The target is 3-hydroxyacyl-[acyl-carrier-protein] dehydratase from Eubacteriales.

Target sequence: MLNKEQIMEILPHRPPMLLVDEILEMDEEHAVGTLHLTGDEFFFQGHFPGNPIMPAVFRLEALAQVGGVALLSIPEFKGKTAVYTGIDKAKFRAMAKPGDTLRLEVRFVKRRGPMAVAEGVAWVGDQKAAEAEIKCMVIMD

Starting nanobody, numbered sequentially along the chain: EVQLVESGGGLVQAGGSLRLSCVASGITVELNLIAWYRQPPGNERDWVATIYGDIINYADSVKGRFTVSRDNAKNTLYLQMNSLEPEDTATYYCWDFYNDIWGQGTLVTVSS

Structure prediction before any mutation:
């Protein structure tokens, strides 16, 4: 549905911080994206020598970027920046490694103007590499 | 237990000013994310302004006329409303984003 170039038209993020490769589906209530891990990503440097594992916090960041595409696609938020306001109930039940593809599923459970709450799950196969409740706000300036 | 209590609403002539207060208990306004909303008669509740750390967001319809501020010693959030218009007539609510708690609201009526 959206490739990386189209994602950059919506998100302010750029390489190396732009993590999401594509958006498969999206509406105002949910989005699904993908991230394929090559092993060349910056966050593998030093994490860990001889044993590359994607840092858990970047799995959350990838979820937030998928949610951000959906949120910033809403006309009133186009061209703005979304920021974290909280992360709740984060759990990491599996690792993500070079060669893995993350399926990044985000569903908005609440949106009141520029204030939003989303539930996110990052899958590697049938295993949850991350899940959390992500709270965010669009900066309206 | 978290509670939010709004006050300061009333009848005011167009062009006038009012200052609304939102007094919090069970939380501190400094450490939370509190937002002002308003519900015009017969309409949905609309976002007005948010204060988050050093960031203060305003809806376009109120920019330049409304100012959000905090008094941490009184655990109170304020909404200073200047240059009021009849379209600002609404019940004004504060909302704690983290706890998902609303106040009871305070009615503002702006007459032409």
């Amino acid at each position: 549905m959206l490739n990386k170039e189209q994602i950059m038209e919506i998100l302010p993020h750029r390489p190396p911080m732009l993590l999401v490769d594509e958006i498969l589906e999206m509406d105002e209530e949910h989005a699904v994206g993908t991230l394929h891990l090559t092993g060349d990503e910056f966050f593998f440097q030093g994490h860990f020598p001889g044993n590359p594992i994607m840092p858990a916090v970047f799995r959350l960041e990838a979820l937030a970027q998928v949610g951000g595409v959906a949120l910033l696609s809403i006309p009133e938020f186009k061209g703005k920046t979304a920021v974290y306001t909280g992360i709740d109930k984060a759990k990491f039940r599996a690792m993500a490694k070079p060669g893995d593809t993350l399926r990044l599923e985000v569903r908005f459970v609440k949106r009141r103007g520029p204030m939003a709450v989303a539930e996110g799950v990052a899958w590697v196969g049938d295993q949850k590499a991350a899940e959390a409740e992500i709270k965010c706000m669009v900066i309206m300036d | 237990e978290v509670q939010l209590v709004e006050s300061g609403g009333g009848l005011v002539q167009a062009g006038g000013s009012l200052r609304l207060s939102c007094v919090a208990s069970g939380i501190t306004v400094e450490l939370n994310l509190i937002a002002w909303y308003r519900q015009p008669p017969g309409n949905e509740r609309d976002w007005v302004a948010t204060i988050y750390g050093d960031i203060i967001n305003y809806a376009d319809s109120v920019k330049g006329r409304f100012t959000v501020s905090r008094d941490n010693a009184k655990n109170t959030l304020y909404l200073q409303m200047n240059s009021l218009e009849p379209e600002d007539t609404a019940t004004y609510y504060c909302w704690d984003f983290y706890n998902d708690i609303w106040g009871q609201g305070t009615l503002v009526t702006v007459s032409s």

Every structure and binding verdict here is a prediction from a modeled interface, not a measurement.

The first candidate carries L33R, at a CDR1 leucine that rests against target T85 and M115. L33R is predicted to render the binder far less potent, so the starting design stays. The model finds no reliable placement for this variant, leaving no contacts to read. A long, charged side chain plausibly fits poorly beside the nonpolar methionine.

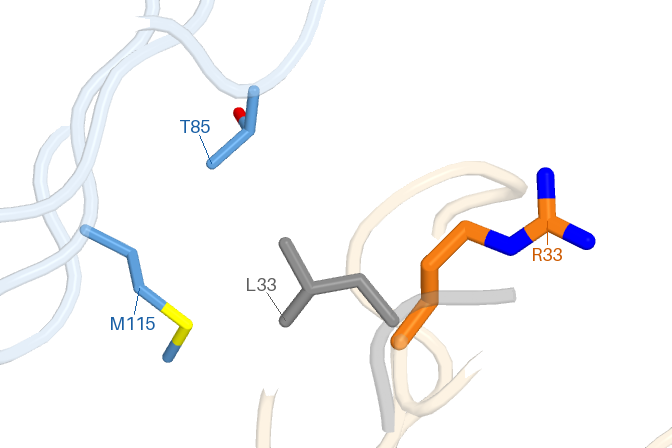
L33R beside target T85 and M115, with the old side chain gray, the new one orange and target residues blue. The close-ups each come from a single predicted structure, whose polar contacts are dashed; the discussion ignores those that don't recur across predictions.

I55P replaces a CDR2 isoleucine lying against target M137 and I139. The binder bearing I55P is expected to stick about as well as the starting design, and the mutation is not kept. Proline makes no lasting contact, while binder Y52 picks up target V83 and binder F97 picks up target T85. The isoleucine's packing appears dispensable.

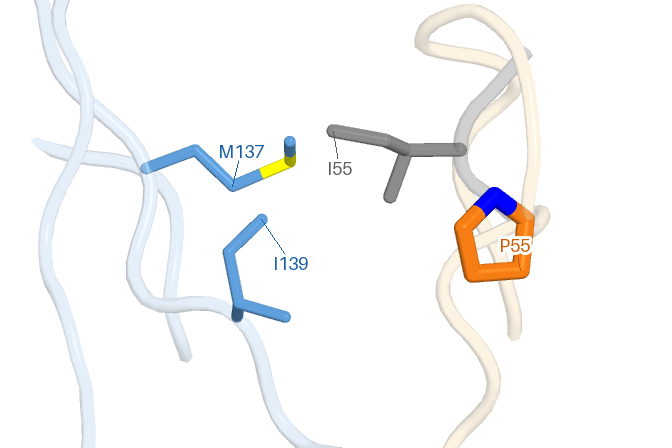
I55P beside target M137 and I139.

W95Q/F97W alters CDR3, where W95 covers target K110, R112 and M115, and F97 meets target M115, A116, V117 and K135. Benchmarked against the starting design, this variant ranks lower for predicted binding and is dropped. Q95 only grazes target R112, while W97 spreads onto target K110 and R112 and hydrogen-bonds to T85. Binder Y37 and Y52 lose their hydrogen bonds to the target backbone, suggesting that the rearranged bulk unsettles the wider interface.

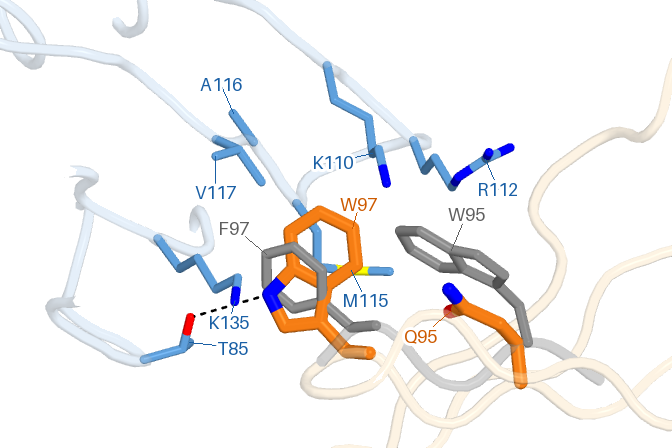
W95Q/F97W among target T85, K110, R112, M115 and K135.

In Y52W/F97S, the same phenylalanine changes along with CDR2 Y52, which touches target T85 and M137 and hydrogen-bonds to the backbone of Y84. The pair renders the binder far less potent in the model and is discarded. W52 retains the packing without the hydrogen bond, and S97 has no stable partner. Uncovering the nonpolar patch around target M115 and V117 is a likely cost, though neither mutation is tested alone.

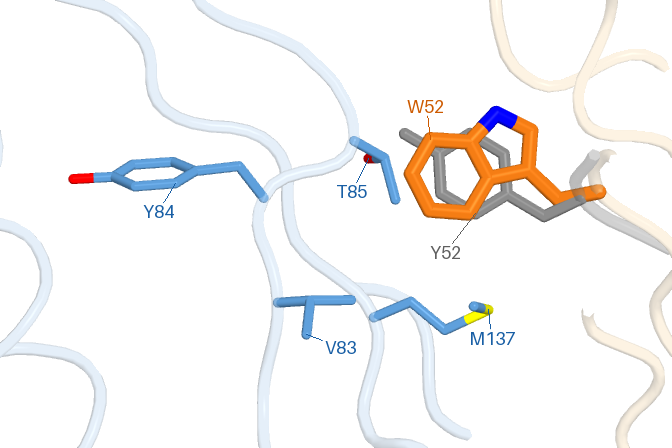
Y52W beside target V83, Y84, T85 and M137.

Y58W enlarges a CDR2 residue that only brushes target M140. The binder bearing it is predicted to stick better than the starting design and becomes the best design so far. Tryptophan also just brushes that methionine, so its own contacts do not explain the gain. A small shift in seating may: binder Y52, N57 and F97 now reach target V83, M137 and T85, respectively, while binder I55 leaves target M137.

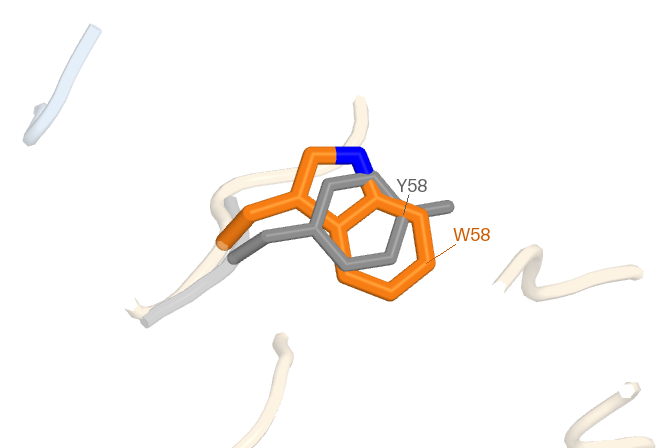
Y58W, with no target residue near enough to draw.

I56L/W58R changes that new tryptophan and CDR2 I56, which has no consistent target contact. Against the best design so far, the variant ranks higher for predicted binding, and both mutations carry forward. L56 merely skims target D141, but R58 packs against it, adding a salt bridge and a backbone hydrogen bond. Binder N57 and K63 also gain hydrogen bonds to the backbone of target D141 and M140, respectively. Pairing a positive side chain with this acidic chain end is the likeliest benefit, although the arginine's effect is not isolated.

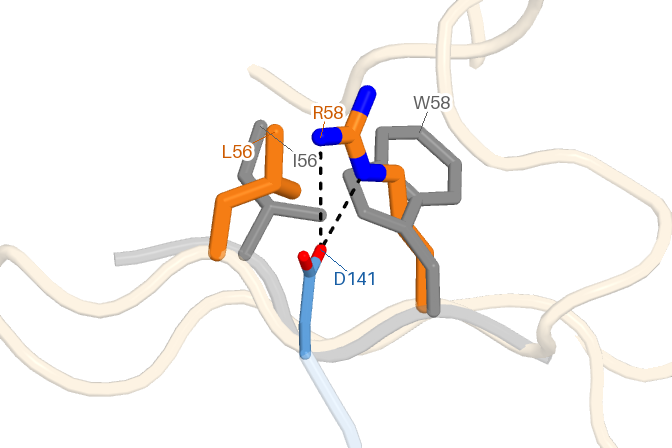
I56L/W58R beside target D141.

W95H/Y98S replaces the tryptophan over target K110, R112 and M115, plus a CDR3 tyrosine that contacts target T85 and K135 and bonds to the T85 backbone. The mutations are computed to render the binder less potent and are not kept. H95 retains only target R112, and S98 lightly touches target K110 and K135. Binder F97 gains contact with target K110 and R112, apparently too little to replace the large rings.

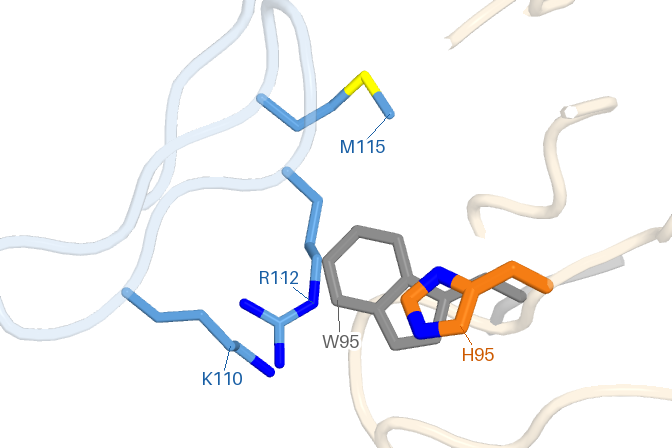
W95H beside target K110, R112 and M115.

N57G/D100E spans two loops. CDR2 N57 lies against target M137 and I139 and hydrogen-bonds to the backbone of V138, M140 and D141, while CDR3 D100 forms salt bridges with target K110 and R112. This binder is expected to stick far worse than the best design so far and is set aside. G57 loses those hydrogen bonds, and E100 bridges only to target K110. Either loss could account for the drop.

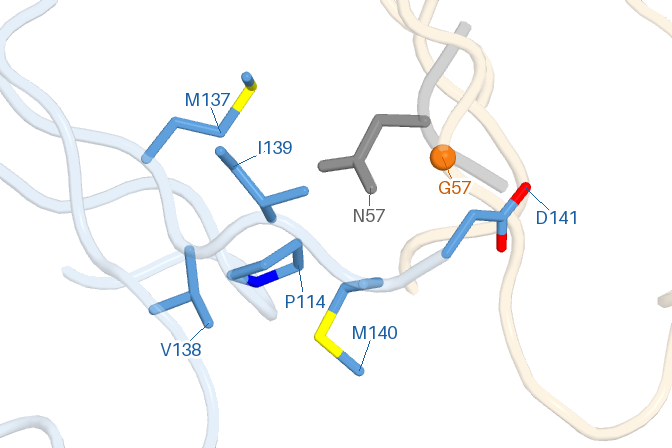
N57G beside target P114 and M137 through D141.

Y52F removes the hydroxyl from a tyrosine that bonds to the backbone of target Y84 and rests on V83, T85 and M137. The variant ranks about equally with the best design so far for predicted binding, and tyrosine stays. F52 keeps target T85 and M137 but gives up V83 and the hydrogen bond. The ring's remaining packing seems to matter more than the hydroxyl.

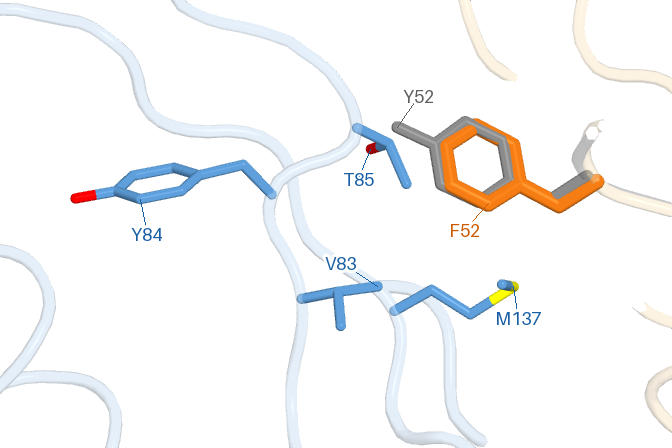
Y52F beside target V83, Y84, T85 and M137.

L56A/F97V shortens a leucine at the fringe of target D141 and the phenylalanine spanning target T85, M115, A116, V117 and K135. The pair is predicted to render the binder less potent and is dropped. A56 remains marginal, while V97 reaches only target M115 and K135. A short, branched side chain may fill this site poorly, though a cost from L56A cannot be excluded.

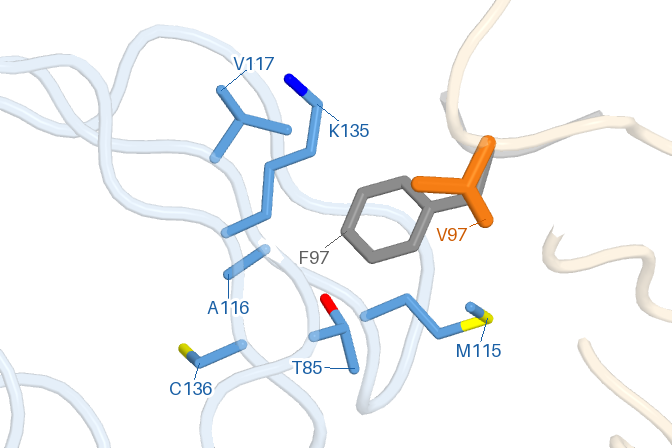
F97V among target T85, M115, A116, V117 and K135.

D100Q puts a longer, neutral amide in place of the aspartate paired with target K110 and R112. The binder bearing it sticks far worse in the model than the best design so far, so aspartate stays. Q100 touches and hydrogen-bonds to target K110, but the salt bridges and the contact with R112 are gone. Lost charge, a poorer fit to the arginine, or both may be responsible.

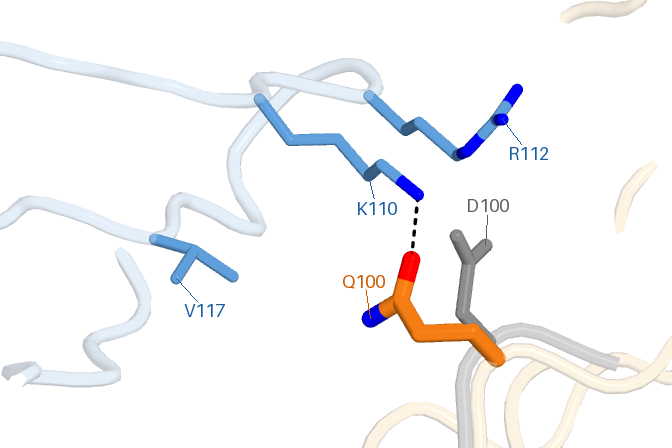
D100Q beside target K110, R112 and V117.

Y52N/D100N changes the same aspartate along with the tyrosine over target V83, T85 and M137. Benchmarked against the best design so far, it ranks far lower for predicted binding and is discarded. N52 scarcely reaches target T85 and M137, and N100 offers only a hydrogen bond to target R112. The missing ring and the missing salt bridges could each contribute.

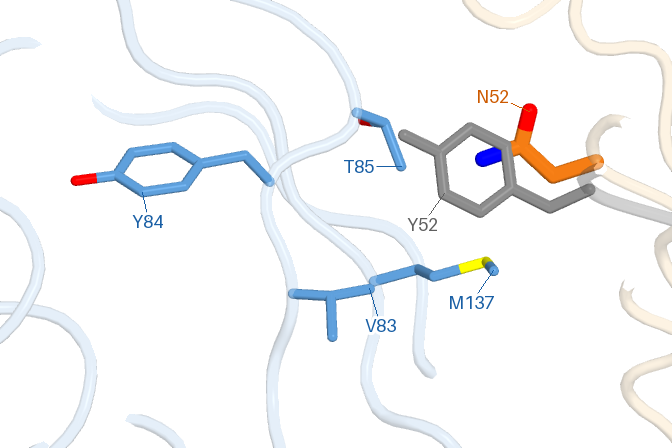
Y52N beside target V83, Y84, T85 and M137.

T50N/D100N again neutralizes the salt-bridging aspartate, now with a change at CDR2 T50, which grazes target M137. The pair renders the binder neither clearly more nor less potent in the prediction and is not adopted. N50 settles against target M115, and N100 hydrogen-bonds to target K110 and R112. A neutral residue may therefore suffice if it engages the lysine and arginine together, or N50 may be offsetting a loss.

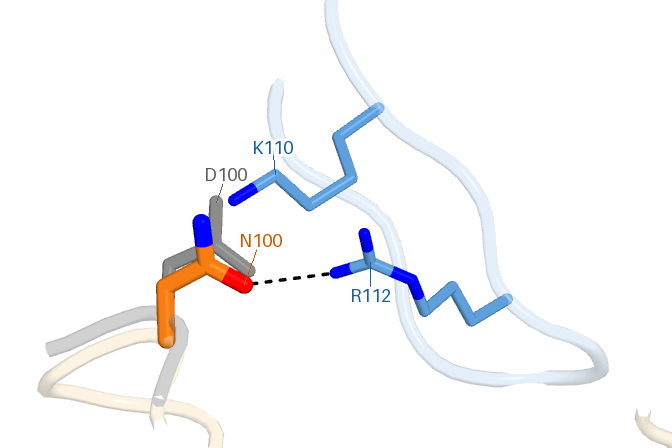
D100N beside target K110 and R112.

A35V/F97M alters a CDR1 alanine with no regular target contact and the phenylalanine on target T85, M115, A116, V117 and K135. This binder is predicted to stick better than the best design so far and takes its place. V35 now meets target M115, while M97 touches only target M115 and K135. V97 had those same partners, so the contacts at 97 do not explain the gain. Added packing from V35 or methionine's flexibility may help, but their effects are not separated.

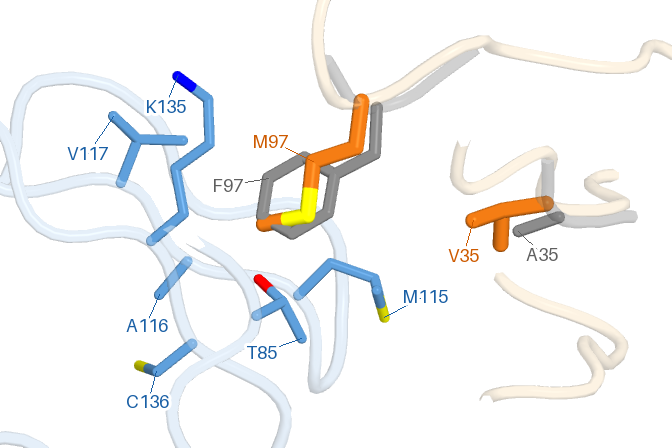
A35V/F97M among target T85, M115, A116, V117 and K135.

N57D/M97F changes the asparagine bonded to the backbone of target V138, M140 and D141, and the methionine on target M115 and K135. The variant ranks lower for computed binding than the best design so far and is not kept. F97 regains its broad packing, but D57 loses the bond to target V138 and brings a negative charge near D141. Binder R58 also loses some of its hold on that residue. Repulsion is a plausible cause, although the restored ring may share the blame.

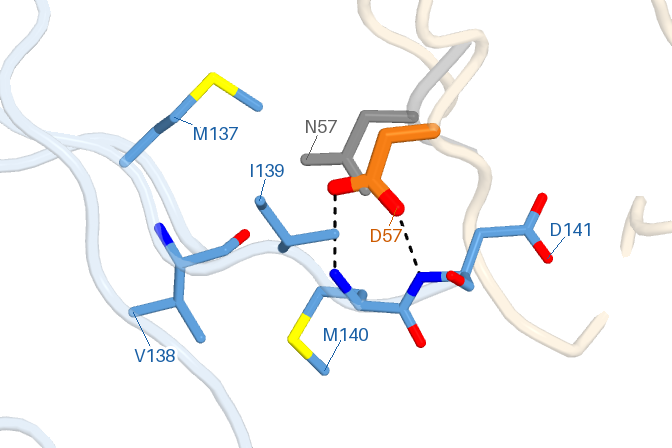
N57D beside target M137 through D141.

Y98K/D100G replaces the tyrosine on target T85 and K135 and the aspartate bridging target K110 and R112. The mutations are expected to render the binder less potent and are dropped. K98 makes only a backbone hydrogen bond with target K135, and G100 has no persistent contact. Besides removing contacts, the pair makes CDR3 more positive, which probably suits this basic surface poorly.

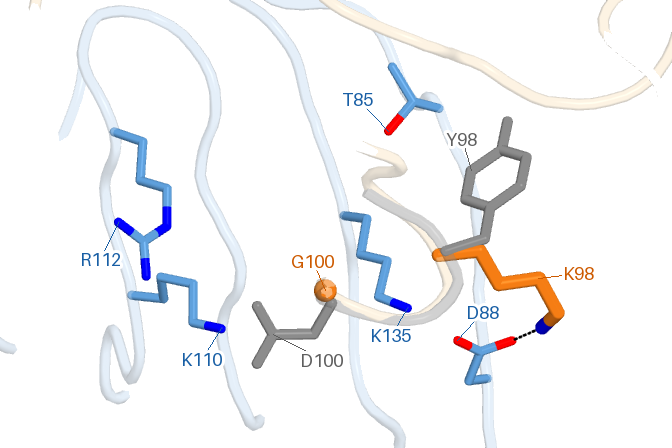
Y98K/D100G among target T85, D88, K110, R112 and K135.

The best design overall carries A35V/I56L/Y58R/F97M. It is predicted to bind far better than the starting nanobody, with a confidently modeled interface.

Final sequence: EVQLVESGGGLVQAGGSLRLSCVASGITVELNLIVWYRQPPGNERDWVATIYGDILNRADSVKGRFTVSRDNAKNTLYLQMNSLEPEDTATYYCWDMYNDIWGQGTLVTVSS

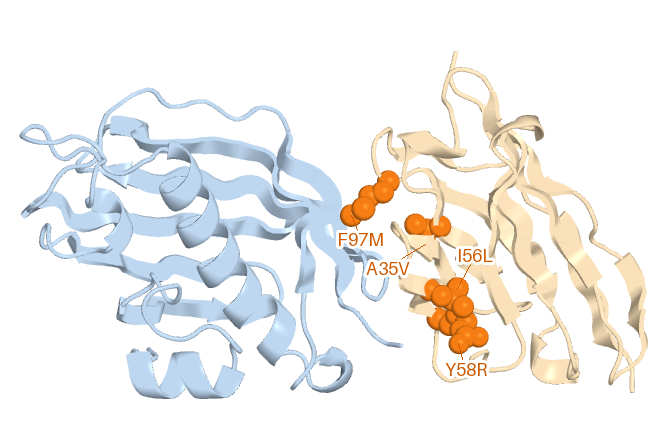
The final complex, with the target pale blue, the binder pale orange and side chains that differ from the start as orange spheres.

The predictions favor a binder that surrounds target M115 with nonpolar side chains, here L33, V35, W95 and M97, and lays aromatic rings at 52 and 98 against target T85. Tyrosine or phenylalanine serves at 52. Target K110 and R112 call for a short residue at binder position 100 that engages them together, with aspartate the safest choice. The target's chain end suits a neutral hydrogen-bonding asparagine at binder position 57, with positive binder R58 and K63 beside target D141. Framework Y37, W47 and W102 also contact the target but are untested, and binder position 55 appears tolerant.

The predictions disfavor arginine at 33 and glutamine at 100. On the weaker evidence of paired mutations, they also argue against small residues at 52, 95 and 97, losing the ring at 98, and glycine or an acid at 57.